A loop tryptophan was the landmark of this site on TsaE, a tRNA threonylcarbamoyladenosine biosynthesis protein from Acidaminobacter. The starting antibody Fv set aromatic VL side chains against it, while VH reached across to the target's N-terminal strand. All structures and binding changes described here came from calculation, with nothing measured at the bench.

Target sequence: MNLIINSVEAMQRFGHFLAGWLESGAVVALTGDLGAGKTTLSQSIAAGLGVKEDVTSPTFALMNVYSTTSGMEVYHFDVYRILDPSEMEDIGFDDFVYGKGVSLIEWAGMIEPMVPETALWIEIGYGFEAEERYLRLSSPSIETRAKIKVLIEAFKEEVACS

Starting Fv: VH: QVQLVQSGSELKKPGASVKVSCKASGYTFDDSLIHWVRQAPGQGLEWMGWILDDPVITTYADDFKGRFVFSLDTSVSTAYLQISSLKAEDTAVYYCARKDFKLSALYYWGQGTLVTVSS VL: DIVMTQSPLSLPVTPGEPASISCKSSQSLLDSEYGISALAWYLQKPGQSPQLLIYWGSTRASGVPDRFSGSGSGTDFTLKISRVEAEDVGVYYCKQEMPHNAFGQGTKLEIK

The predicted pose of the binder on its target:
């Protein structure tokens, strides 16, 4: 399932919209082109979930934990620097992604075998125009793919009505 | 493992049409974004554009807007390049290519399809 | 449009000797957040499809020998082969991975 995003503001709108569809235990796995907007989308999803503090990519720390206004936690991972899978085990990765919070994983392709099968994968790539991006949404899970279809249809209707 | 298998070589006359196929196979996420690259005889690689399914979205480099049409049939995991009103200058090898899921670069390449246009 | 310019276009090399290929981009390819560039190197051996050698400016693709190295940042990039082997014959292309997806002209490496 694909979307075209024409600006940073549109990426932020999608992130806020997606946040409303993420339940306890949801995992969002981000990949794609350099500088395409993985962090922008992560920040927008976190904001939409009710994180009030500034969200920054934990490139060196691997993970940051944020609280939301509802009391649910957001786990923000950046695995760009991973050299050895044991680093993920050392931080208790499974406890977070199979837990009750929402996980946002930048550079998730680096650890693909460790990502839950139910994860929503979003690839962010450059379109033709300078600010244009494509989002490609997928999952190994048939159940999650069905939810993606409904989410995309709802987002297109929201954009058409604004 | 991802593989891209293209249709066989084609010999055409000027003014005809050709349709090159590129079939994807392997155990990955269903990755339907396909790039097309041209290489005329003795020349370098030219990026032609890419196609994305669901919905279908296409991007063409300026030199390939018009007679070059990308399409997809997701039911058989196959991308197509159709060239209409063939000219002698369309003689080239046409490659399909795809990014690796983890990389920002074209890791998977088809074997290429030679299209020859001559009287 | 981003223009990618390679030099030299032809590179005869004696086996066992080093080789160096330059690629220049008309615009910066740097991702300042991670300090890496959206630049890849491909090798097309005679009669074969292109194959990825280097991505992100300097990262070797899986299975690529250590004698290949990529360096440079922003607009100026270099591919080095520390010790050329007969199997390294072919045409080397740099490619920017940003909008418009431009290839360089190619550098033909030949055994002298």
């Amino acid at each position: 399932m694909n979307l075209i995003i024409n600006s940073v503001e549109a990426m932020q709108r999608f992130g806020h919209f997606l946040a409303g569809w993420l339940e306890s235990g949801a995992v969002v796995a981000l990949t794609g082109d350099l500088g395409a907007g993985k962090t922008t989308l992560s920040q927008s999803i976190a904001a939409g979930l009710g994180v009030k503090e500034d969200v920054t990519s934990p490139t060196f720390a691997l993970m940051n934990v944020y609280s939301t206004t509802s009391g649910m936690e957001v786990y923000h991972f950046d695995v760009y620097r991973i050299l050895d899978p044991s680093e993920m085990e050392d931080i208790g990765f499974d406890d977070f992604v199979y837990g009750k919070g929402v996980s946002l994983i930048e550079w998730a392709g680096m650890i693909e075998p460790m990502v839950p099968e139910t994860a929503l994968w979003i690839e962010i790539g450059y379109g033709f125009e300078a600010e244009e991006r494509y989002l490609r949404l997928s999952s190994p899970s048939i159940e999650t793919r069905a939810k993606i279809k409904v989410l995309i249809e709802a987002f297109k209707e929201e954009v058409a009505c604004s | 493992q991802v593989q891209l298998v293209q249709s066989g070589s084609e010999l055409k006359k000027p003014g005809a049409s050709v349709k090159v196929s590129c079939k994807a196979s392997g155990y990955t996420f269903d990755d339907s974004l396909i790039h097309w690259v041209r290489q005329a005889p003795g020349q370098g690689l030219e990026w032609m554009g890419w196609i994305l399914d669901d919905p279908v979205i296409t991007t063409y480099a300026d030199d390939f807007k018009g007679r070059f049409v990308f399409s997809l049939d997701t039911s058989v995991s196959t991308a197509y390049l159709q060239i209409s009103s063939l000219k002698a200058e369309d003689t080239a090898v046409y490659y399909c290519a795809r990014k690796d899921f983890k990389l920002s670069a074209l890791y998977y390449w088809g074997q290429g399809t030679l299209v020859t246009v001559s009287s | 449009d981003i223009v990618m310019t390679q030099s030299p276009l032809s590179l005869p090399v004696t086996p066992g000797e080093p080789a160096s290929i330059s690629c220049k981009s008309s615009q910066s390819l740097l991702d300042s957040e991670y300090g890496i560039s959206a630049l890849a190197w491909y090798l097309q051996k005679p009669g074969q499809s292109p194959q990825l050698l280097i991505y992100w400016g300097s990262t070797r693709a899986s299975g690529v020998p250590d004698r290949f190295s990529g360096s440079g940042s922003g607009t100026d990039f270099t591919l080095k082969i520390s010790r050329v082997e007969a199997e390294d014959v072919g045409v080397y292309y740099c490619k920017q991975e940003m909008p418009h997806n431009a290839f360089g002209q190619g550098t033909k490496l030949e055994i002298k």

Numbering runs sequentially along each chain. Binder residues are marked VH or VL, and unmarked residues belong to the target. The starting Fv served as the first lead.

## Variant 1: CDR-H2, H3 and L1

The mutations were VH Pro55→Ala, VH Phe101→Val, VH Ser104→Gly and VL Tyr34→Met. The proline had rested on Asn2 and the phenylalanine on Thr31, Gly109, Glu112 and Trp121, while the serine grazed Gly32–Leu34. The tyrosine had packed against Thr59 and Tyr80 and hydrogen-bonded to Asp78 and the landmark Trp107.

The variant came out far behind in the prediction. It could not be placed reliably on the target, perhaps because so much packing surface went at once.

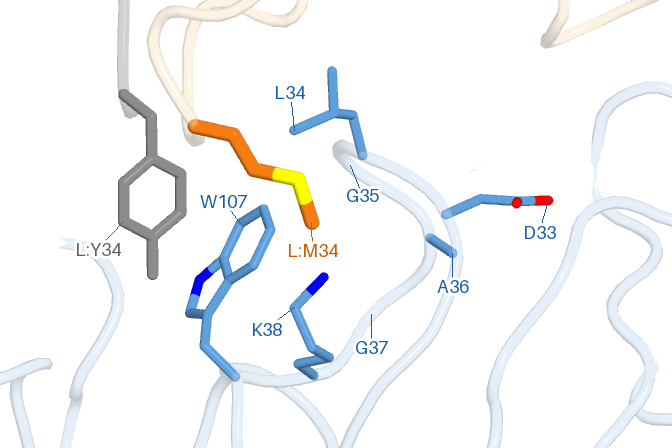
VL Tyr34→Met overlaid on the earlier pose near Asp33–Lys38 and Trp107, with the old side chain gray, the new one orange and target residues blue. Throughout, dashed lines are the polar contacts of just the one model drawn; the text follows the consensus of the predictions, so the two can differ.

## Variant 2: CDR-H1, H2 and L3

VH Phe29→Met changed a ring lying on Trp121, Ser139 and Pro140. With it came VH Asp54→Lys, at a residue touching Met1 and pairing backbones with Asn2, and VL His100→Val, at one packed on Phe128 and bonded to its backbone.

The calculation strongly disfavored the set. No dependable pose emerged, so the cause could not be traced.

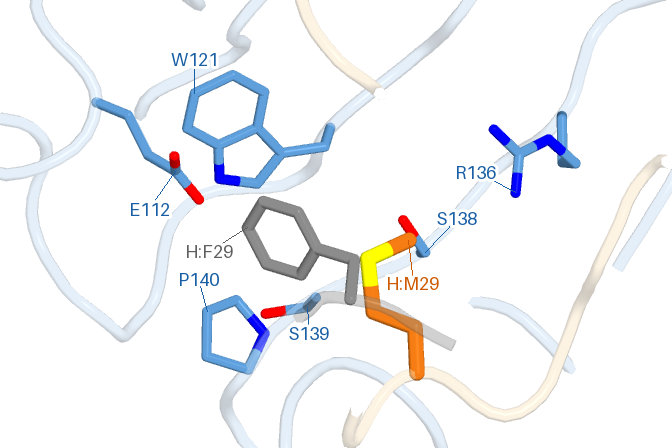
VH Phe29→Met overlaid on the earlier pose near Trp121, Ser139 and Pro140.

## Variant 3: VL position 31

VL Asp31→Trp replaced a residue that lay against Leu34 and hydrogen-bonded to the Gly35 backbone.

This was a predicted loss. The indole packed on Leu34, Gly35 and Trp107, but the backbone bond disappeared, as did the bond from VL Glu33 to Thr39. The added bulk probably displaced neighboring polar contacts.

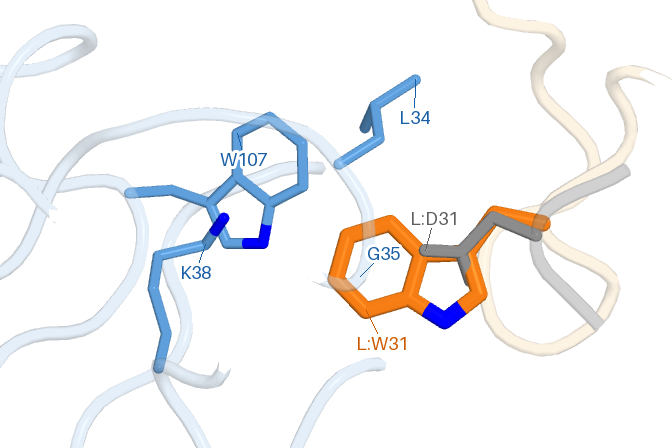
VL Asp31→Trp beside Leu34, Gly35, Lys38 and Trp107.

## Variant 4: VH position 32

VH Ser32→Tyr enlarged a CDR-H1 residue that only brushed Arg136.

The prediction was essentially unchanged, and the lead stayed. The tyrosine likewise only brushed Arg136, so the ring apparently added nothing at the interface.

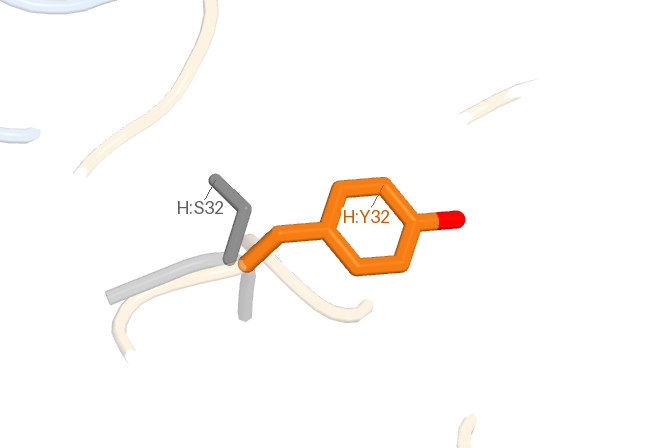
VH Ser32→Tyr, with no target residue near enough to draw.

## Variant 5: CDR-H2 and L1

VH Asp54→His and VH Pro55→Tyr altered the turn against Met1 and Asn2. VL Tyr34→Trp changed the ring bonded to Asp78 and Trp107, and VL Glu33→Phe replaced a carboxylate bonded to Thr39 and Ser57 but close to the acidic Asp78 and Glu106.

A large predicted loss followed, with no trustworthy pose. Bigger rings may have crowded both patches while removing hydrogen-bonding groups.

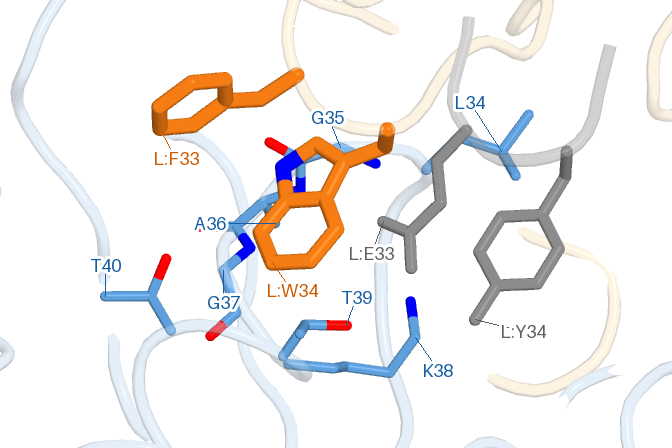
VL Tyr34→Trp and VL Glu33→Phe overlaid on the earlier pose near Leu34–Thr40.

## Variant 6: VL position 100

VL His100→Arg changed the CDR-L3 residue that packed on Phe128 and bonded to its backbone.

It came out ahead in the prediction and became the current lead. Arginine kept the Phe128 packing and added a salt bridge to Glu129, the likeliest source of the gain. Nearby, VH Trp47 now met Phe128, and VL Pro99 reached Glu129 and Ala130.

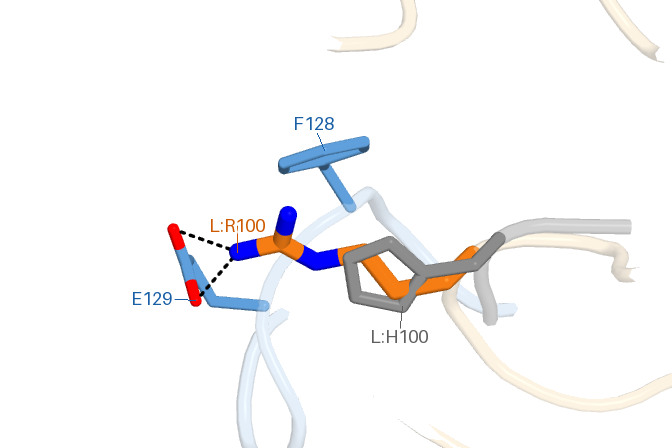
VL His100→Arg with Phe128 and Glu129.

## Variant 7: CDR-H2, H3 and L1

VH Leu52→Phe, at a residue touching Asn2, Tyr134 and Arg136, was combined with VH Lys102→Met, beside Gly109, and VL Tyr34→Met, at the ring bonded to Asp78 and Trp107.

The variant fell far behind the current lead in the prediction. VH Phe52 traded Arg136 for Ile4, and VH Met102 still touched Gly109. VL Met34 packed on Leu34, Tyr80 and Trp107 without the tyrosine's hydrogen bonds, and VL Glu33 let go of Ser57. That weakened polar network was a plausible culprit, though it was not tested separately.

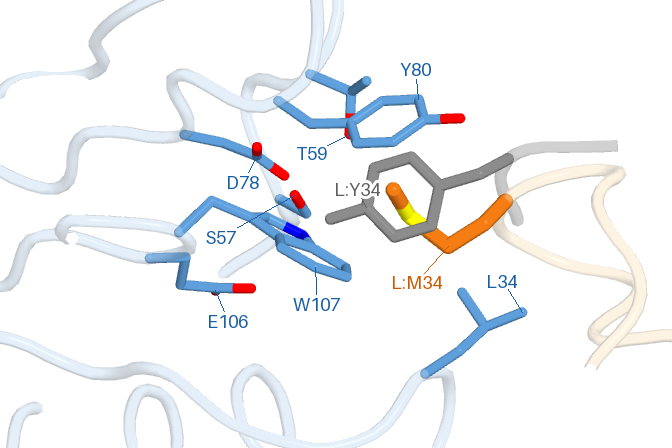
VL Tyr34→Met among Thr59, Asp78, Tyr80 and Trp107.

## Variant 8: CDR-H2, H3, L2 and L3

VH Leu52→Trp and VH Ser104→Asn enlarged residues touching Asn2, Tyr134 and Arg136, and grazing Gly32–Leu34, respectively. VL Trp56→Phe shrank a ring lying on Tyr80, Trp107 and Met110, and VL Pro99→Val changed a contact with Tyr126, Glu129 and Ala130.

The calculation disfavored the combination. VH Trp52 spread over Asn2–Ile4 and Tyr134–Arg136, and VH Asn104 bonded to the Leu34 backbone. However, VL Phe56 kept only Trp107 and VL Val99 lost Glu129, which may have outweighed those additions.

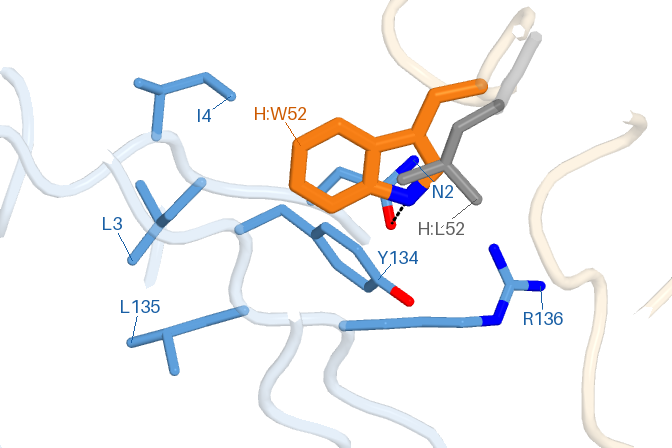
VH Leu52→Trp against Asn2–Ile4 and Tyr134–Arg136.

## Variant 9: CDR-H2 and the VL loops

VH Trp50→Met replaced the ring on Tyr134, while VL Tyr34→Val and VL Trp56→Leu replaced those on Tyr80 and Trp107. VL Glu97→Trp changed a residue that skimmed Tyr126.

The predicted loss was large. VH Met50 still met Tyr134, VL Leu56 held Tyr80 and Trp107, and VL Trp97 found Asp33. VL Val34 hardly reached the target, suggesting it was too short, as well as too nonpolar, to do the tyrosine's job.

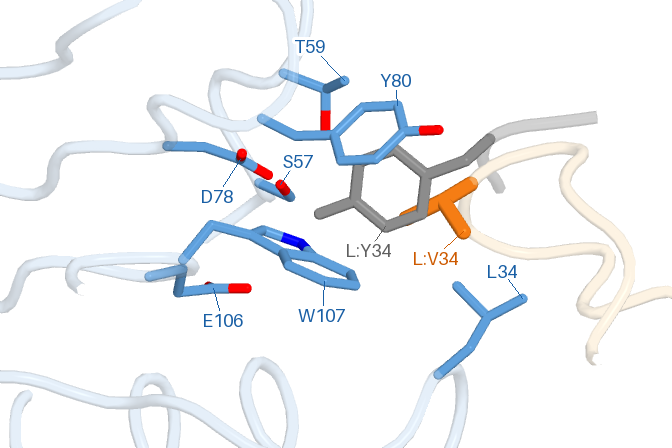
VL Tyr34→Val near Leu34, Thr59, Asp78, Tyr80 and Trp107.

## Variant 10: CDR-H1, H3 and L1

The mutations were VH Leu33→Ala, VH Phe101→Leu and VL Ile36→Leu. In the current lead, these residues touched Tyr134, Gly109 and Glu112, and Leu34 and Tyr80, respectively.

The calculation favored this variant, and all three mutations were carried forward. VH Leu101 packed on Thr31 and Trp121 as well as Gly109 and Glu112, and VL Leu36 kept the same partners. VH Ala33 had no persistent contact, and VL Asp31 lost its bond to Gly35. A better fit at VH 101 was possible, but no mutation could be credited alone.

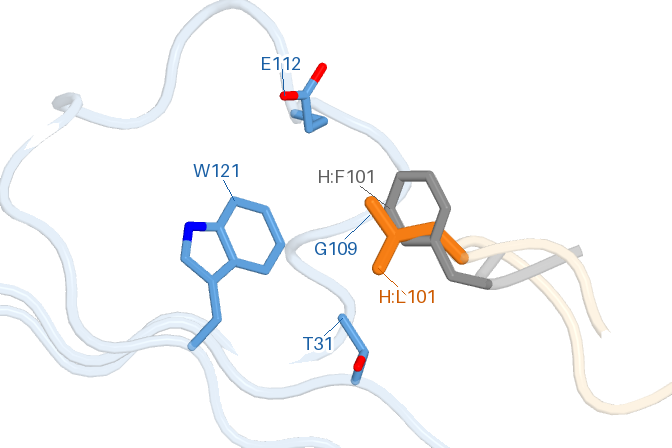
VH Phe101→Leu with Thr31, Gly109, Glu112 and Trp121.

## Variant 11: CDR-H1, H2 and L1

VH Asp30→Thr changed a marginal contact with Arg136, and VH Leu52→Ser a residue packed on Asn2 and Tyr134. VL Glu33→Gln neutralized the group bonded to Thr39 and Ser57 near Asp78 and Glu106.

The variant came out behind in the prediction. VH Thr30 packed on Trp121, VH Ser52 bonded to Asn2 and Arg136, and VL Gln33 added a bond to Thr59. VH Lys102 left Gly109, but these mostly attractive changes did not explain the loss.

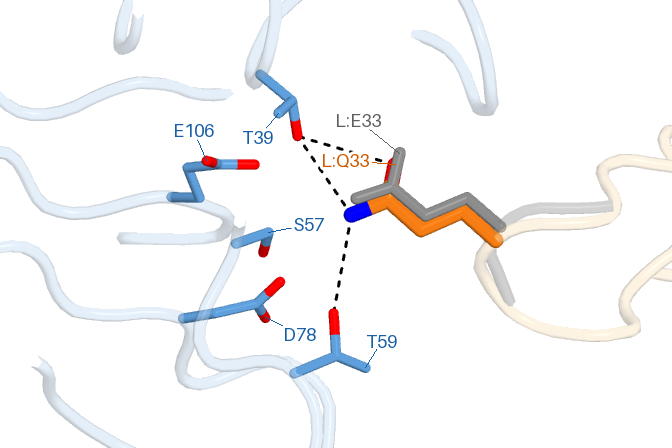
VL Glu33→Gln among Thr39, Ser57, Thr59, Asp78 and Glu106.

## Variant 12: CDR-H1, H2 and L3

VH Asp30→Thr, near Arg136, and VH Leu52→Ser, against Asn2 and Tyr134, were now joined by VL Met98→Leu, at a residue just brushing Tyr126.

This was heavily disfavored by the calculation. VH Thr30 again met Trp121 and VL Leu98 packed on Tyr126, while VH Ser52 bonded only to Asn2. Nothing in the contacts accounted for so large a drop.

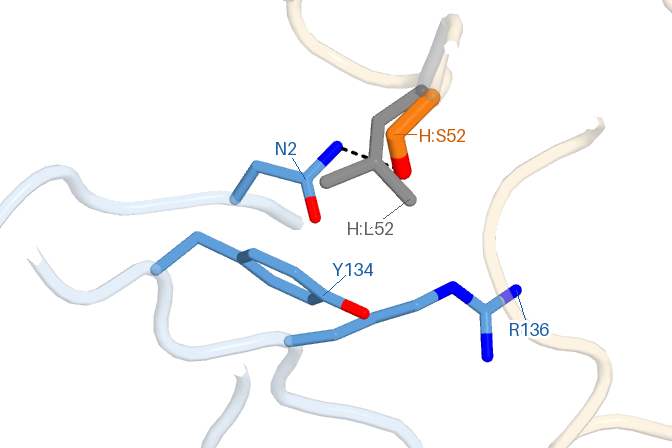
VH Leu52→Ser with Asn2, Tyr134 and Arg136.

## Variant 13: The VH loops and CDR-L1

VH Leu52→Ser, against Asn2 and Tyr134, and VL Glu33→Gln, at Thr39 and Ser57, came with VH Ser32→Phe and VH Ala105→Ile. That serine had grazed Glu123 and Arg136, and the alanine had no lasting target contact.

The result was a predicted gain, making this the current lead. VH Ser52 bonded to Asn2 and Arg136, and VL Gln33 to Thr39, Ser57 and Thr59, with no negative charge to repel Asp78 and Glu106. VH Ser104 now packed on Gly32 and bonded to Asp33, while VH Phe29 left the target.

Since variant 11 shared the serine and glutamine, the context evidently mattered. VH Phe32 only skimmed Arg136 and VH Ile105 made no steady contact, so any benefit from them was probably indirect, through loop shape.

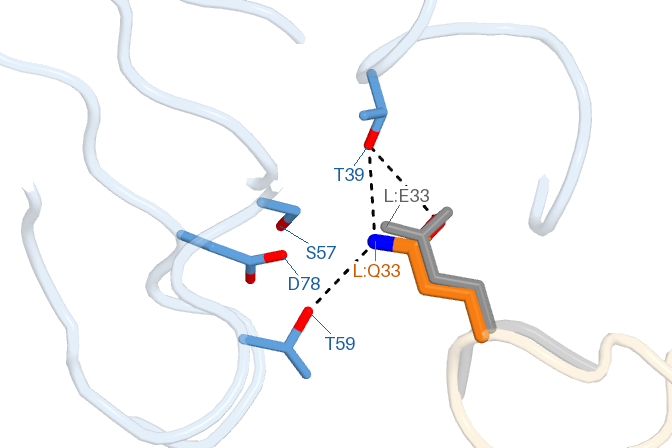
VL Glu33→Gln with Thr39, Ser57, Thr59 and Asp78.

## Variant 14: VH position 32

VH Phe32→Leu replaced the ring that skimmed Arg136.

On its own, this mutation brought a predicted loss. Leucine had no stable target contact, and VH Phe29 returned to Trp121, Ser139 and Pro140. The ring may have helped position CDR-H1 in this background, although tyrosine had made no difference in the starting one.

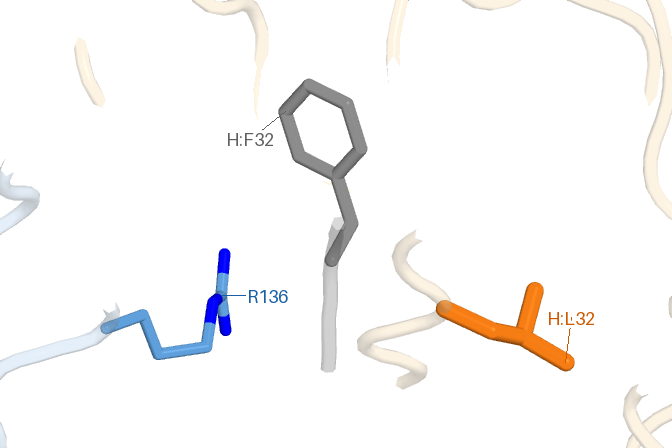
VH Phe32→Leu near Arg136.

## Variant 15: CDR-H2 and H3

VH Trp50→Leu changed the ring on Tyr134, VH Pro55→Ser a residue packed and backbone-bonded to Asn2, and VH Leu101→Tyr the contact with Thr31, Gly109 and Glu112.

The calculation ranked it behind the current lead. VH Leu50 only grazed Tyr126 and Tyr134, VH Ser55 lost contact, and VH Tyr101 missed Thr31. CDR-H2 gave up its backbone bonds to Asn2 and made other contacts there, hinting that proline had held the turn in register.

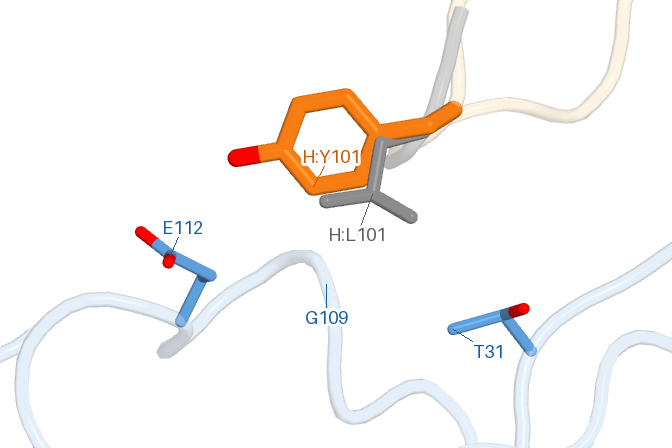
VH Leu101→Tyr with Thr31, Gly109 and Glu112.

## What the predictions favor

Variant 13 was the best design overall, far ahead of the start in the prediction and with a confidently modelled interface. It carried VH Phe32, Ala33, Ser52, Leu101 and Ile105, and VL Gln33, Leu36 and Arg100.

Final Fv: VH: QVQLVQSGSELKKPGASVKVSCKASGYTFDDFAIHWVRQAPGQGLEWMGWISDDPVITTYADDFKGRFVFSLDTSVSTAYLQISSLKAEDTAVYYCARKDLKLSILYYWGQGTLVTVSS VL: DIVMTQSPLSLPVTPGEPASISCKSSQSLLDSQYGLSALAWYLQKPGQSPQLLIYWGSTRASGVPDRFSGSGSGTDFTLKISRVEAEDVGVYYCKQEMPRNAFGQGTKLEIK

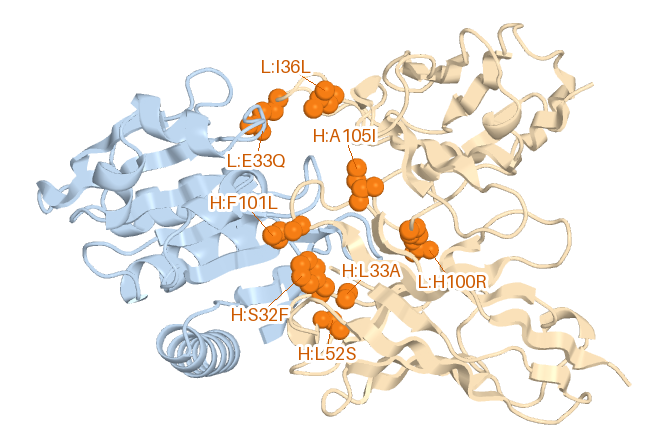
The final complex, with the target pale blue, the binder pale orange and side chains differing from the start as orange spheres.

Around Asp78, Tyr80 and Trp107, the predictions favored a hydrogen-bonding tyrosine at VL 34, supported by VL Trp56. Every variant replacing that tyrosine suffered a large predicted loss, though always with other mutations present. At Phe128 and Glu129 they favored a long cation, VL Arg100, the only gain isolated to one mutation.

Elsewhere the evidence came from combinations. The best model placed neutral, polar VL Gln33 beside the acidic pocket and medium-sized, nonpolar VH Leu101 on Thr31, Gly109 and Glu112. VH Trp50 covered Tyr134, VH Ser52 and the turn ending in VH Pro55 held Asn2, and VH Lys99 and VH Ser104 engaged Asp33.

The calculations argued against tryptophan at VL 31, against leucine in place of VH Phe32 and, less directly, against shrinking the interface tryptophans or enlarging VH 52. Extra packing alone was a poor guide to predicted binding, especially where it came at the cost of established hydrogen bonds.